A minibinder for a bacterial acyl dehydratase

A phenylalanine on a β-strand marks the binding site on this bacterial acyl dehydratase, the target, where a stretch of sheet lies beside a group of helices. Every structure and change in binding described here was computed, and none was measured in an experiment.

Target sequence: MKKTDKAAHVLIGGGMHFEEFTLGYCFRTRGRTVTEADLVNFVNLAWFTEELFTNTEDREGMLLKGRVVPGALVYSFAEGLLMPSMQDTGMAFLGAEIKIPASTCVGDTIHVECEVIMVRPSSKPGRGVVQTMNQVVNQKGDVVLTYNPTRLIKARS

Starting binder: SSEWDRFVRRLQALARRYGAQFEASDDGGNLSMKIRFDEESTTLSSSETVALITLLLQAAERFRR

Structure prediction before any mutation:
Amino acid sequence: MKKTDKAAHVLIGGGMHFEEFTLGYCFRTRGRTVTEADLVNFVNLAWFTEELFTNTEDREGMLLKGRVVPGALVYSFAEGLLMPSMQDTGMAFLGAEIKIPASTCVGDTIHVECEVIMVRPSSKPGRGVVQTMNQVVNQKGDVVLTYNPTRLIKARS
Amino acid sequence: SSEWDRFVRRLQALARRYGAQFEASDDGGNLSMKIRFDEESTTLSSSETVALITLLLQAAERFRR
């Protein structure tokens, strides 16, 4: 038996369309805390077994509360935090320059602050090109990663 | 260094197979990475692109240490 074909259930949670990214527009994400489980899962999945990331000993007491996480983990979390802004509208990632000016440790909470620095129409209709300047910021206000992604974003029209 | 330059060239060759132009520099311990895909020919999904960038960044981070 088929469900009725009424459009009774509206899909929610869609992202921003191209026309909503205007030059100079600033937005930010919610925060996410990096846990030890996140670090362990990331390192094991990526086969990234460097002692810095897997050894909990330090030279002063074999304790590690400030375990450093890979910049790649921070980048991945930043993209995940931004996903709601582009749900169903993010069509392609076209490039970025990524810099890691500071470390992130287990226990840090990060969020992403973004400013639209370039918009242009795409060569094809129904979409546009958006570039933002992104700063990943921790609970102390430190910038731990920057990148300027250029993305292809779906237009409303 | 010549070892860093050779490493980056190998990553550049790998990235080109997936339609990407890749650059990396390590200026006094400050890693910088650039990657660009062609708007007209890119076939990777957003999640695939995130995965590729993550792996390239991991490789660069590991080598410079």
């Amino acid at each position: 038996m088929k469900k009725t074909d009424k459009a009774a259930h509206v899909l929610i949670g869609g992202g921003m369309h191209f026309e909503e990214f205007t030059l100079g527009y600033c937005f930010r994400t919610r925060g996410r805390t990096v846990t030890e489980a996140d670090l362990v899962n990331f390192v094991n999945l990526a086969w990234f077994t460097e002692e810095l990331f897997t050894n909990t000993e330090d030279r002063e007491g074999m304790l590690l509360k400030g375990r450093v996480v890979p910049g790649a983990l921070v980048y991945s979390f930043a993209e995940g935090l931004l996903m709601p802004s582009m749900q169903d509208t993010g069509m392609a990632f076209l490039g970025a320059e990524i810099k890691i000016p500071a470390s992130t440790c287990v226990g840090d909470t990060i969020h992403v602050e973004c400013e639209v620095i370039m918009v242009r129409p795409s060569s094809k209709p129904g979409r546009g090109v958006v570039q933002t300047m992104n700063q990943v910021v921790n609970q102390k206000g430190d910038v731990v990663l920057t990148y300027n992604p250029t993305r292809l974003i779906k237009a409303r029209s | 260094s010549s070892e860093w330059d050779r490493f980056v060239r190998r990553l550049q060759a790998l990235a080109r197979r997936y339609g990407a132009q890749f650059e990396a520099s390590d200026d006094g311990g400050n890693l910088s990475m650039k990657i660009r895909f062609d708007e007209e020919s890119t076939t990777l999904s957003s999640s695939e692109t995130v995965a590729l960038i993550t792996l390239l960044l991991q490789a660069a981070e590991r080598f410079r240490r």

In the starting model, the second strand of the 65-residue binder paired with target L94, A96 and I98, while its second helix lay across target F93 and the neighboring helices. Each round changed the parent, the best design up to that point. Residues belong to the binder unless marked as the target's.

Round 1. S46K and R62K altered the second helix, where S46 grazed target G90 to F93 and R62 rested on target F48 and E50. Computed binding was essentially unchanged, and the parent was kept. K46 reached target M83, G90 and the M86 backbone, while K62 only brushed target E50 and R59. The gain and loss may have offset each other.

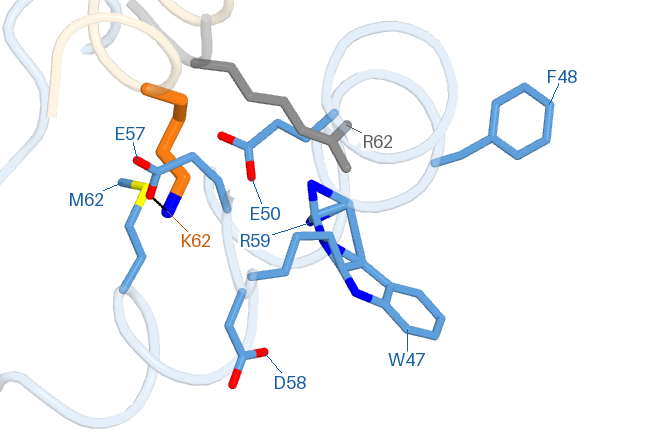
R62K near target F48, E50 and R59, with the old side chain gray, the new one orange and target residues blue. These views use one predicted model apiece and draw its polar contacts as dashes; the text goes by what most predictions agree on, which may be fewer bonds.

Round 2. E40R and E61H replaced two glutamates. E40 had bonded to target S123 and K124, while E61 lay against target P70 and G71 and hydrogen-bonded to the G71 and A72 backbone. Computed binding went down sharply. Neither replacement kept those bonds. Arginine would be repelled by target K124, and histidine probably could not reproduce a carboxylate's grip on backbone NH groups.

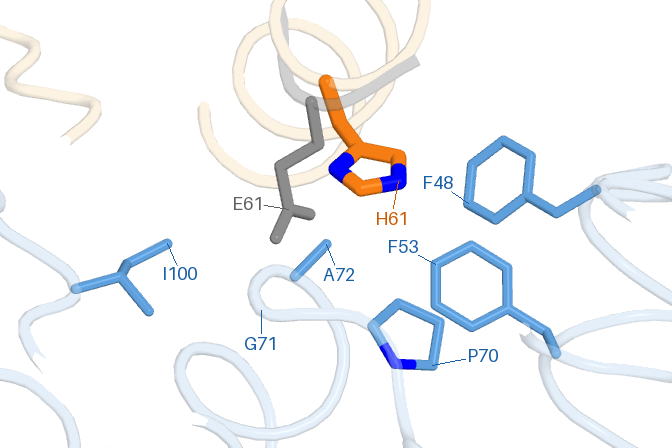
E61H beside target P70, G71 and A72.

Round 3. N30R, T42Q and S47Q changed positions with little contact: only T42 grazed the target, at L94. Computed binding went up, and this design became the parent. Q42 packed against target L94 and hydrogen-bonded to the F93 backbone, while R30 and Q47 found no steady partner. Glutamine's longer reach was a plausible cause, though it was not tested alone.

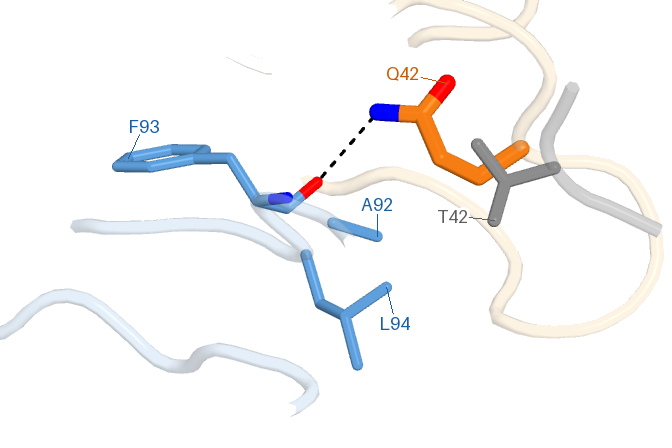
T42Q beside target A92, F93 and L94.

Round 4. E39P and Q47N came next. E39 had touched target L94 and L152, formed a salt bridge with R120 and hydrogen-bonded to S122, whereas Q47 had no regular contact. The pair sent computed binding steeply down. P39 merely brushed target L94, and N47 target M83. Proline, which has no charge and constrains the backbone, probably removed an anchor from this loop.

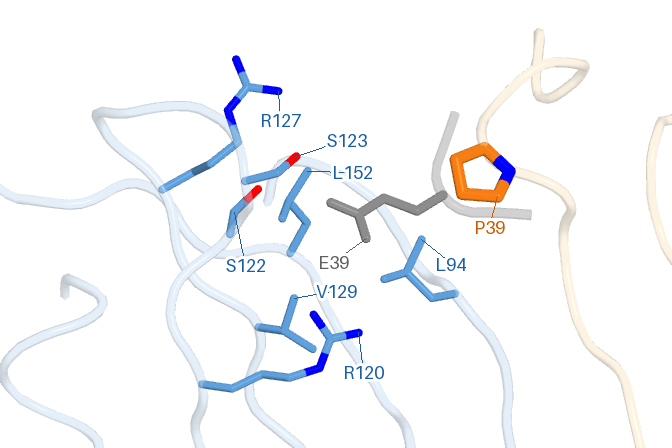
E39P near target L94, R120 and S122.

Round 5. M33L changed a strand residue paired through its backbone with target I98, and S46P changed the serine skimming target G90 to A92. Computed binding went up, so both were carried forward. L33 kept the pairing and added packing on target I98, and P46 settled against target M91. Both nonpolar contacts may have helped, and proline often suits the start of a helix.

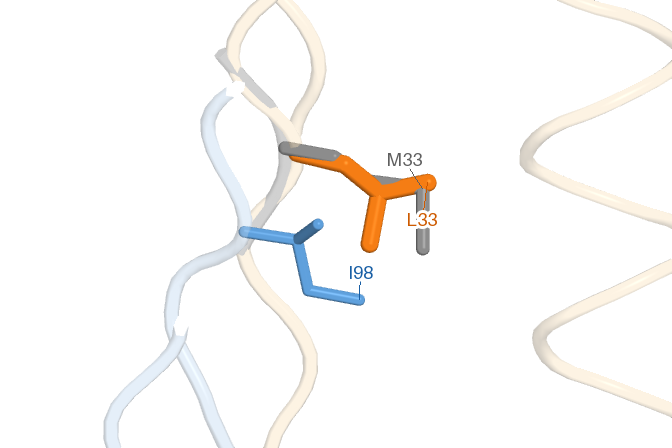
M33L beside target I98.

Round 6. L14F enlarged a first-helix residue touching target F53, and Q42K replaced the glutamine bonded to the target F93 backbone. Computed binding went down. F14 still touched target F53, but K42 only packed against target A92. The missing hydrogen bond was the likelier cause, since lysine cannot match an amide's ability to both donate and accept.

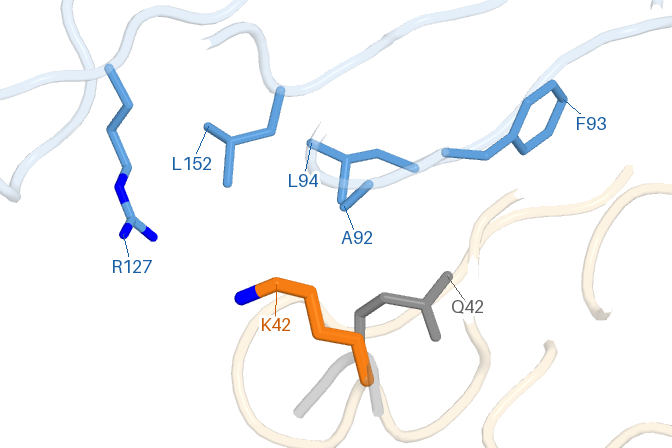
Q42K near target A92, F93 and L94.

Round 7. Q58I and R62K changed two partners of target E50. Q58 hydrogen-bonded to it and touched target F42, A46, M62 and P70, while R62 formed a salt bridge with it. Computed binding went down by a wide margin. I58 packed on target F42, A46 and F48, and K62 turned to the target A46 and W47 backbone. Losing both links to target E50 may have mattered, as may isoleucine's awkward branching in a helix, given that R62K had been tolerated in round 1.

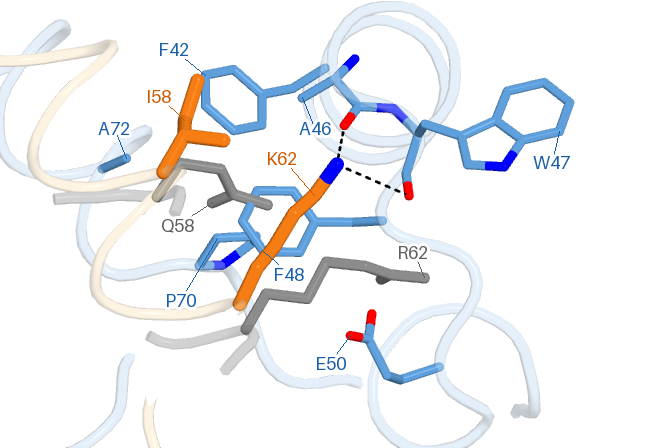
R62K and Q58I among target F42, A46, F48 and E50.

Round 8. R30D reversed a charge that grazed target P101, and L55I reshaped a leucine touching target T49 and F53. Computed binding held level, and the parent stayed. Neither new residue made steady contact, suggesting that the old contacts contributed little.

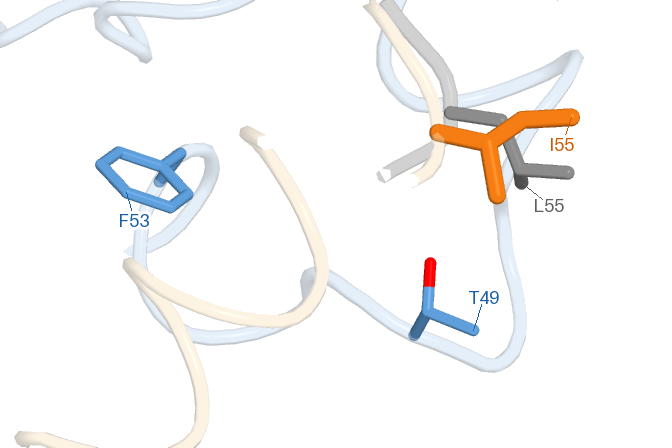
L55I near target T49 and F53.

Round 9. Q47Y replaced a residue skimming target M83, and E61L replaced the glutamate bonded to the target G71 and A72 backbone. Computed binding went far down. Y47 found no partner, while L61 packed on target G71 and I100 without hydrogen bonds. Nonpolar contact apparently could not compensate for leaving those backbone groups unpaired.

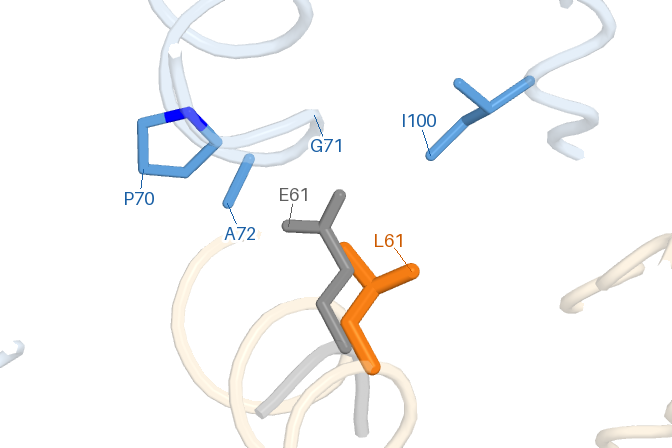
E61L beside target P70, G71, A72 and I100.

Round 10. R36H changed a strand residue grazing target L94 and G95, and E39G removed the side chain bonded to target R120 and S122. Computed binding went down heavily. The variant could not be placed on the target with confidence, so its contacts were unknown. Loss of the carboxylate, as in round 4, was a reasonable suspect.

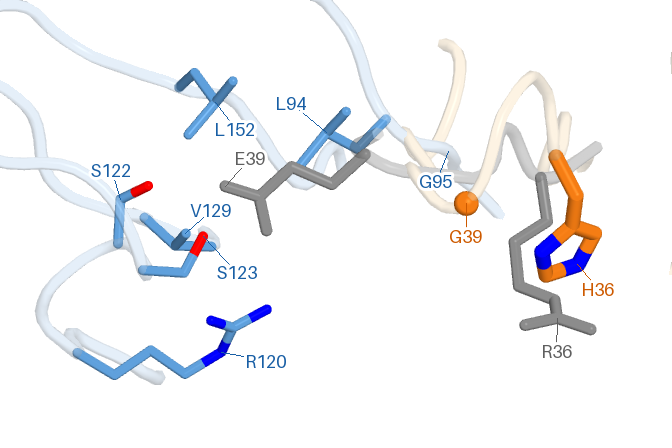
E39G and R36H near target L94, R120 and S122, with the variant laid onto the parent's pose.

Round 11. F37L, L55Y and R65I were combined. F37 had packed on target F93 and L94 and paired with the L94 backbone, L55 had touched target T49 and F53, and R65 had brushed target D58. Computed binding went down markedly. L37 kept its links to target L94 but lost F93, Y55 touched only target T49, and I65 had no steady contact. The smaller leucine probably left a gap where two aromatic rings had met.

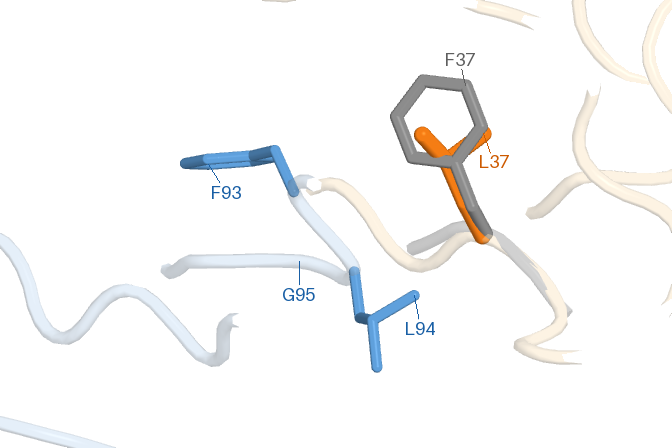
F37L beside target F93, L94 and G95.

Round 12. L31Y, I35T and F37A all fell on the pairing strand, where L31 skimmed target I98 to I100, I35 paired with target A96, and F37 held target F93 and L94. Computed binding went down. Y31 now paired with target I98 and T35 with target L94, while A37 lost contact. The strand had apparently slipped by two residues, perhaps because the ring at 37 no longer located it.

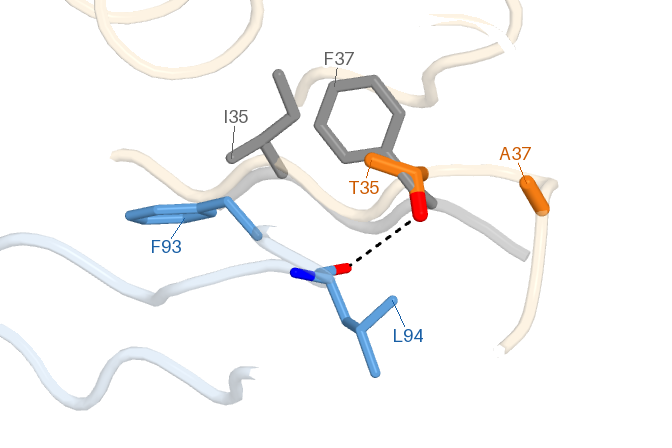
I35T and F37A near target F93 and L94, with the old binder laid onto the new pose.

Round 13. L33R replaced the leucine against target I98, and E61I replaced the glutamate at target G71 and A72. A large step down in computed binding followed. R33 kept only its backbone pairing, and I61 made no steady contact. As with histidine and leucine at 61, the lost hydrogen bonds offered a likely explanation.

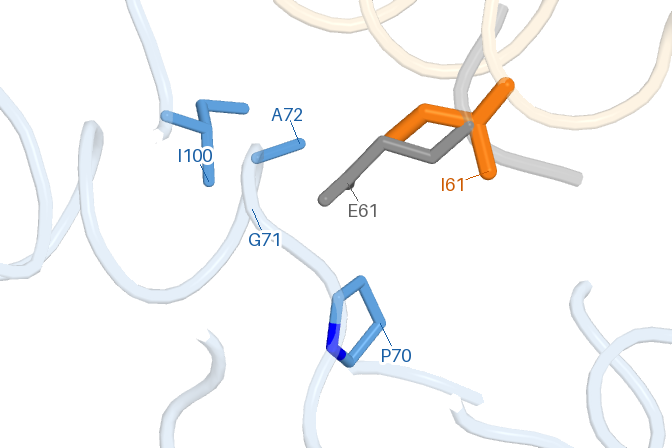
E61I near target P70, G71 and A72.

Round 14. F7W, F37Y and V50W enlarged residues touching target F53, target F93 and L94, and target E79, respectively. Computed binding went down a long way. W7 lost contact, Y37 kept the parent's contacts, and W50 added a hydrogen bond to target S76. The contacts did not explain so large a loss, though crowding or a buried hydroxyl might have contributed.

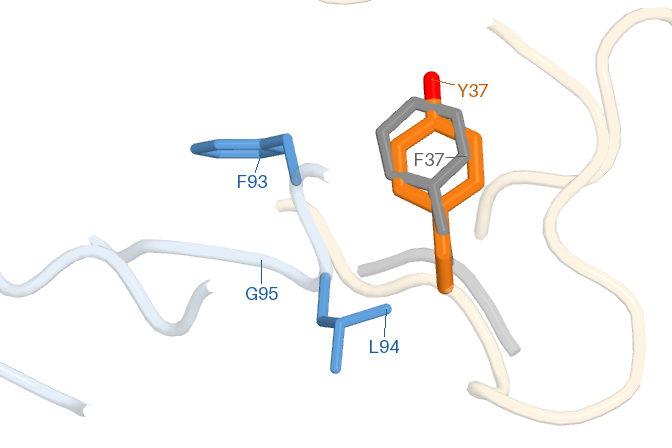
F37Y beside target F93, L94 and G95.

Round 15. L33M restored methionine opposite target I98, and Q58L replaced the glutamine that touched target F42 and bonded to E50. Computed binding barely moved, and the parent was retained. M33 lost its side-chain packing, while L58 lay against target F42, P70 and A72. Unless the effects cancelled, neither leucine at 33 nor the hydrogen bond from 58 was essential.

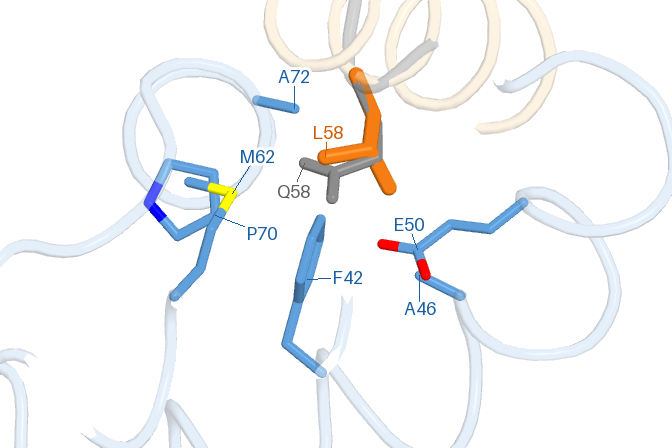
Q58L among target F42, E50, P70 and A72.

Round 16. R64M and R65Q removed two positive charges from the C-terminus, where only R65 grazed the target, at D58. Computed binding went up, giving a new parent. Neither new residue made steady contact, although L57 gained packing on target Y75. Any benefit was probably indirect, and the contacts left its origin unclear.

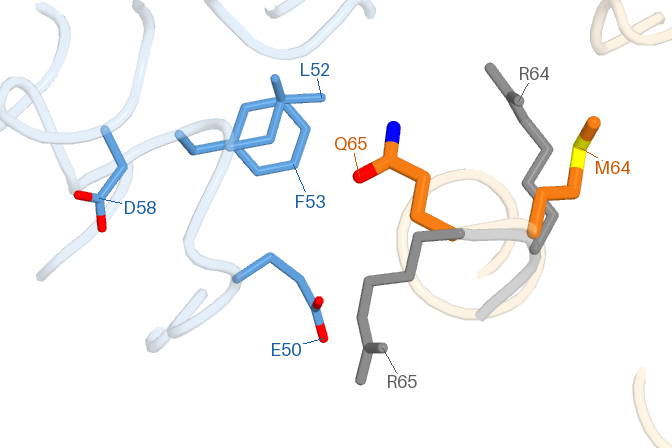
R65Q and R64M near target E50, F53 and D58.

Round 17. F37K and I53V changed two residues packed on target F93, with F37 also touching target L94 and I53 target Y75. Computed binding went down drastically. K37 kept only its backbone pairing, and V53 reached only target Y75. Uncovering the target's ring from two sides, with a charge placed nearby, was probably costly.

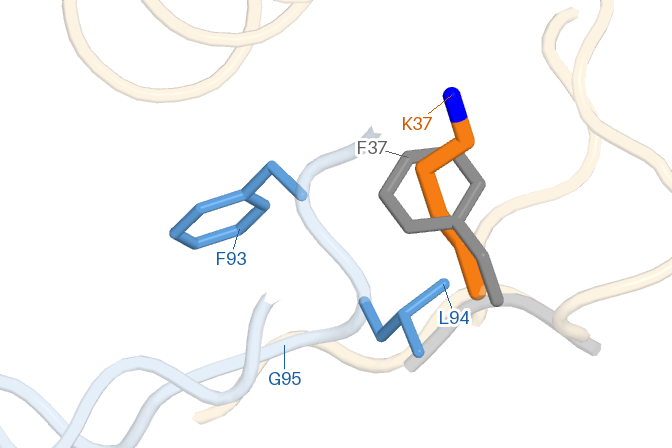
F37K beside target F93, L94 and G95.

Round 18. E40S, R62K and Q65F replaced a hydrogen-bond partner of target S123, the salt-bridge partner of target E50 and a free terminal residue. Computed binding went down. S40 and F65 made no steady contact, and K62 only brushed target W47. The two lost polar links were plausible causes, but their shares could not be separated.

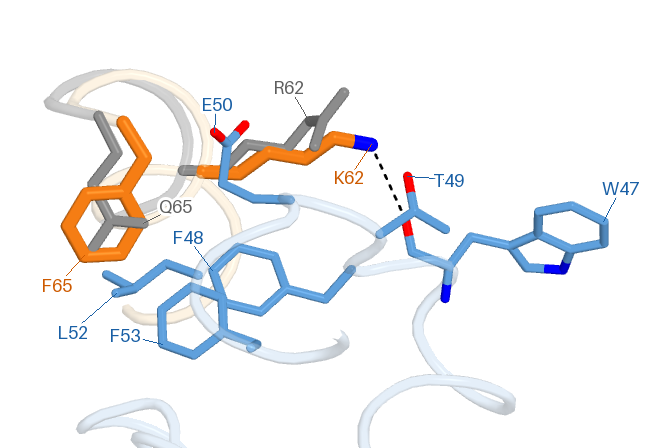
R62K and Q65F near target W47, F48 and E50.

The round 16 design was the best overall, carrying N30R, M33L, T42Q, S46P, S47Q, R64M and R65Q. Its predicted binding was far better than that of the starting binder, and its interface was modelled with confidence.

Final binder: SSEWDRFVRRLQALARRYGAQFEASDDGGRLSLKIRFDEESQTLSPQETVALITLLLQAAERFMQ

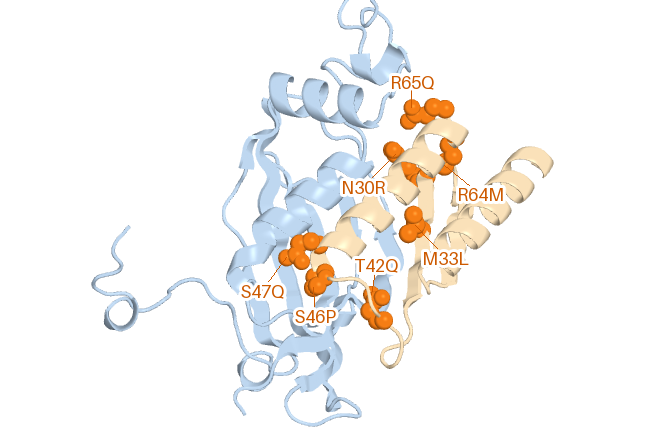
The final complex, with the target pale blue, the binder pale orange and side chains that differ from the start as orange spheres.

Substitutions were always tested in groups, so the preferences at single positions remain inferences. The predictions favored a strand paired in register with target L94, A96 and I98, with phenylalanine at 37 and isoleucine at 53 covering target F93. Along the helix, T54 and L57 supplied packing against target F42, A72 and Y75. They also favored glutamate at 39 for target R120 and S122, and at 61 for the target G71 and A72 backbone. Glutamine at 42 and proline at 46 appeared to be useful additions, with weaker support for E40, R62 and a neutral C-terminus. Position 33 accepted leucine or methionine, and 58 glutamine or leucine. The changes to avoid were replacing either anchoring glutamate, exchanging F37 even for a similar residue, and adding bulk at several interface positions at once.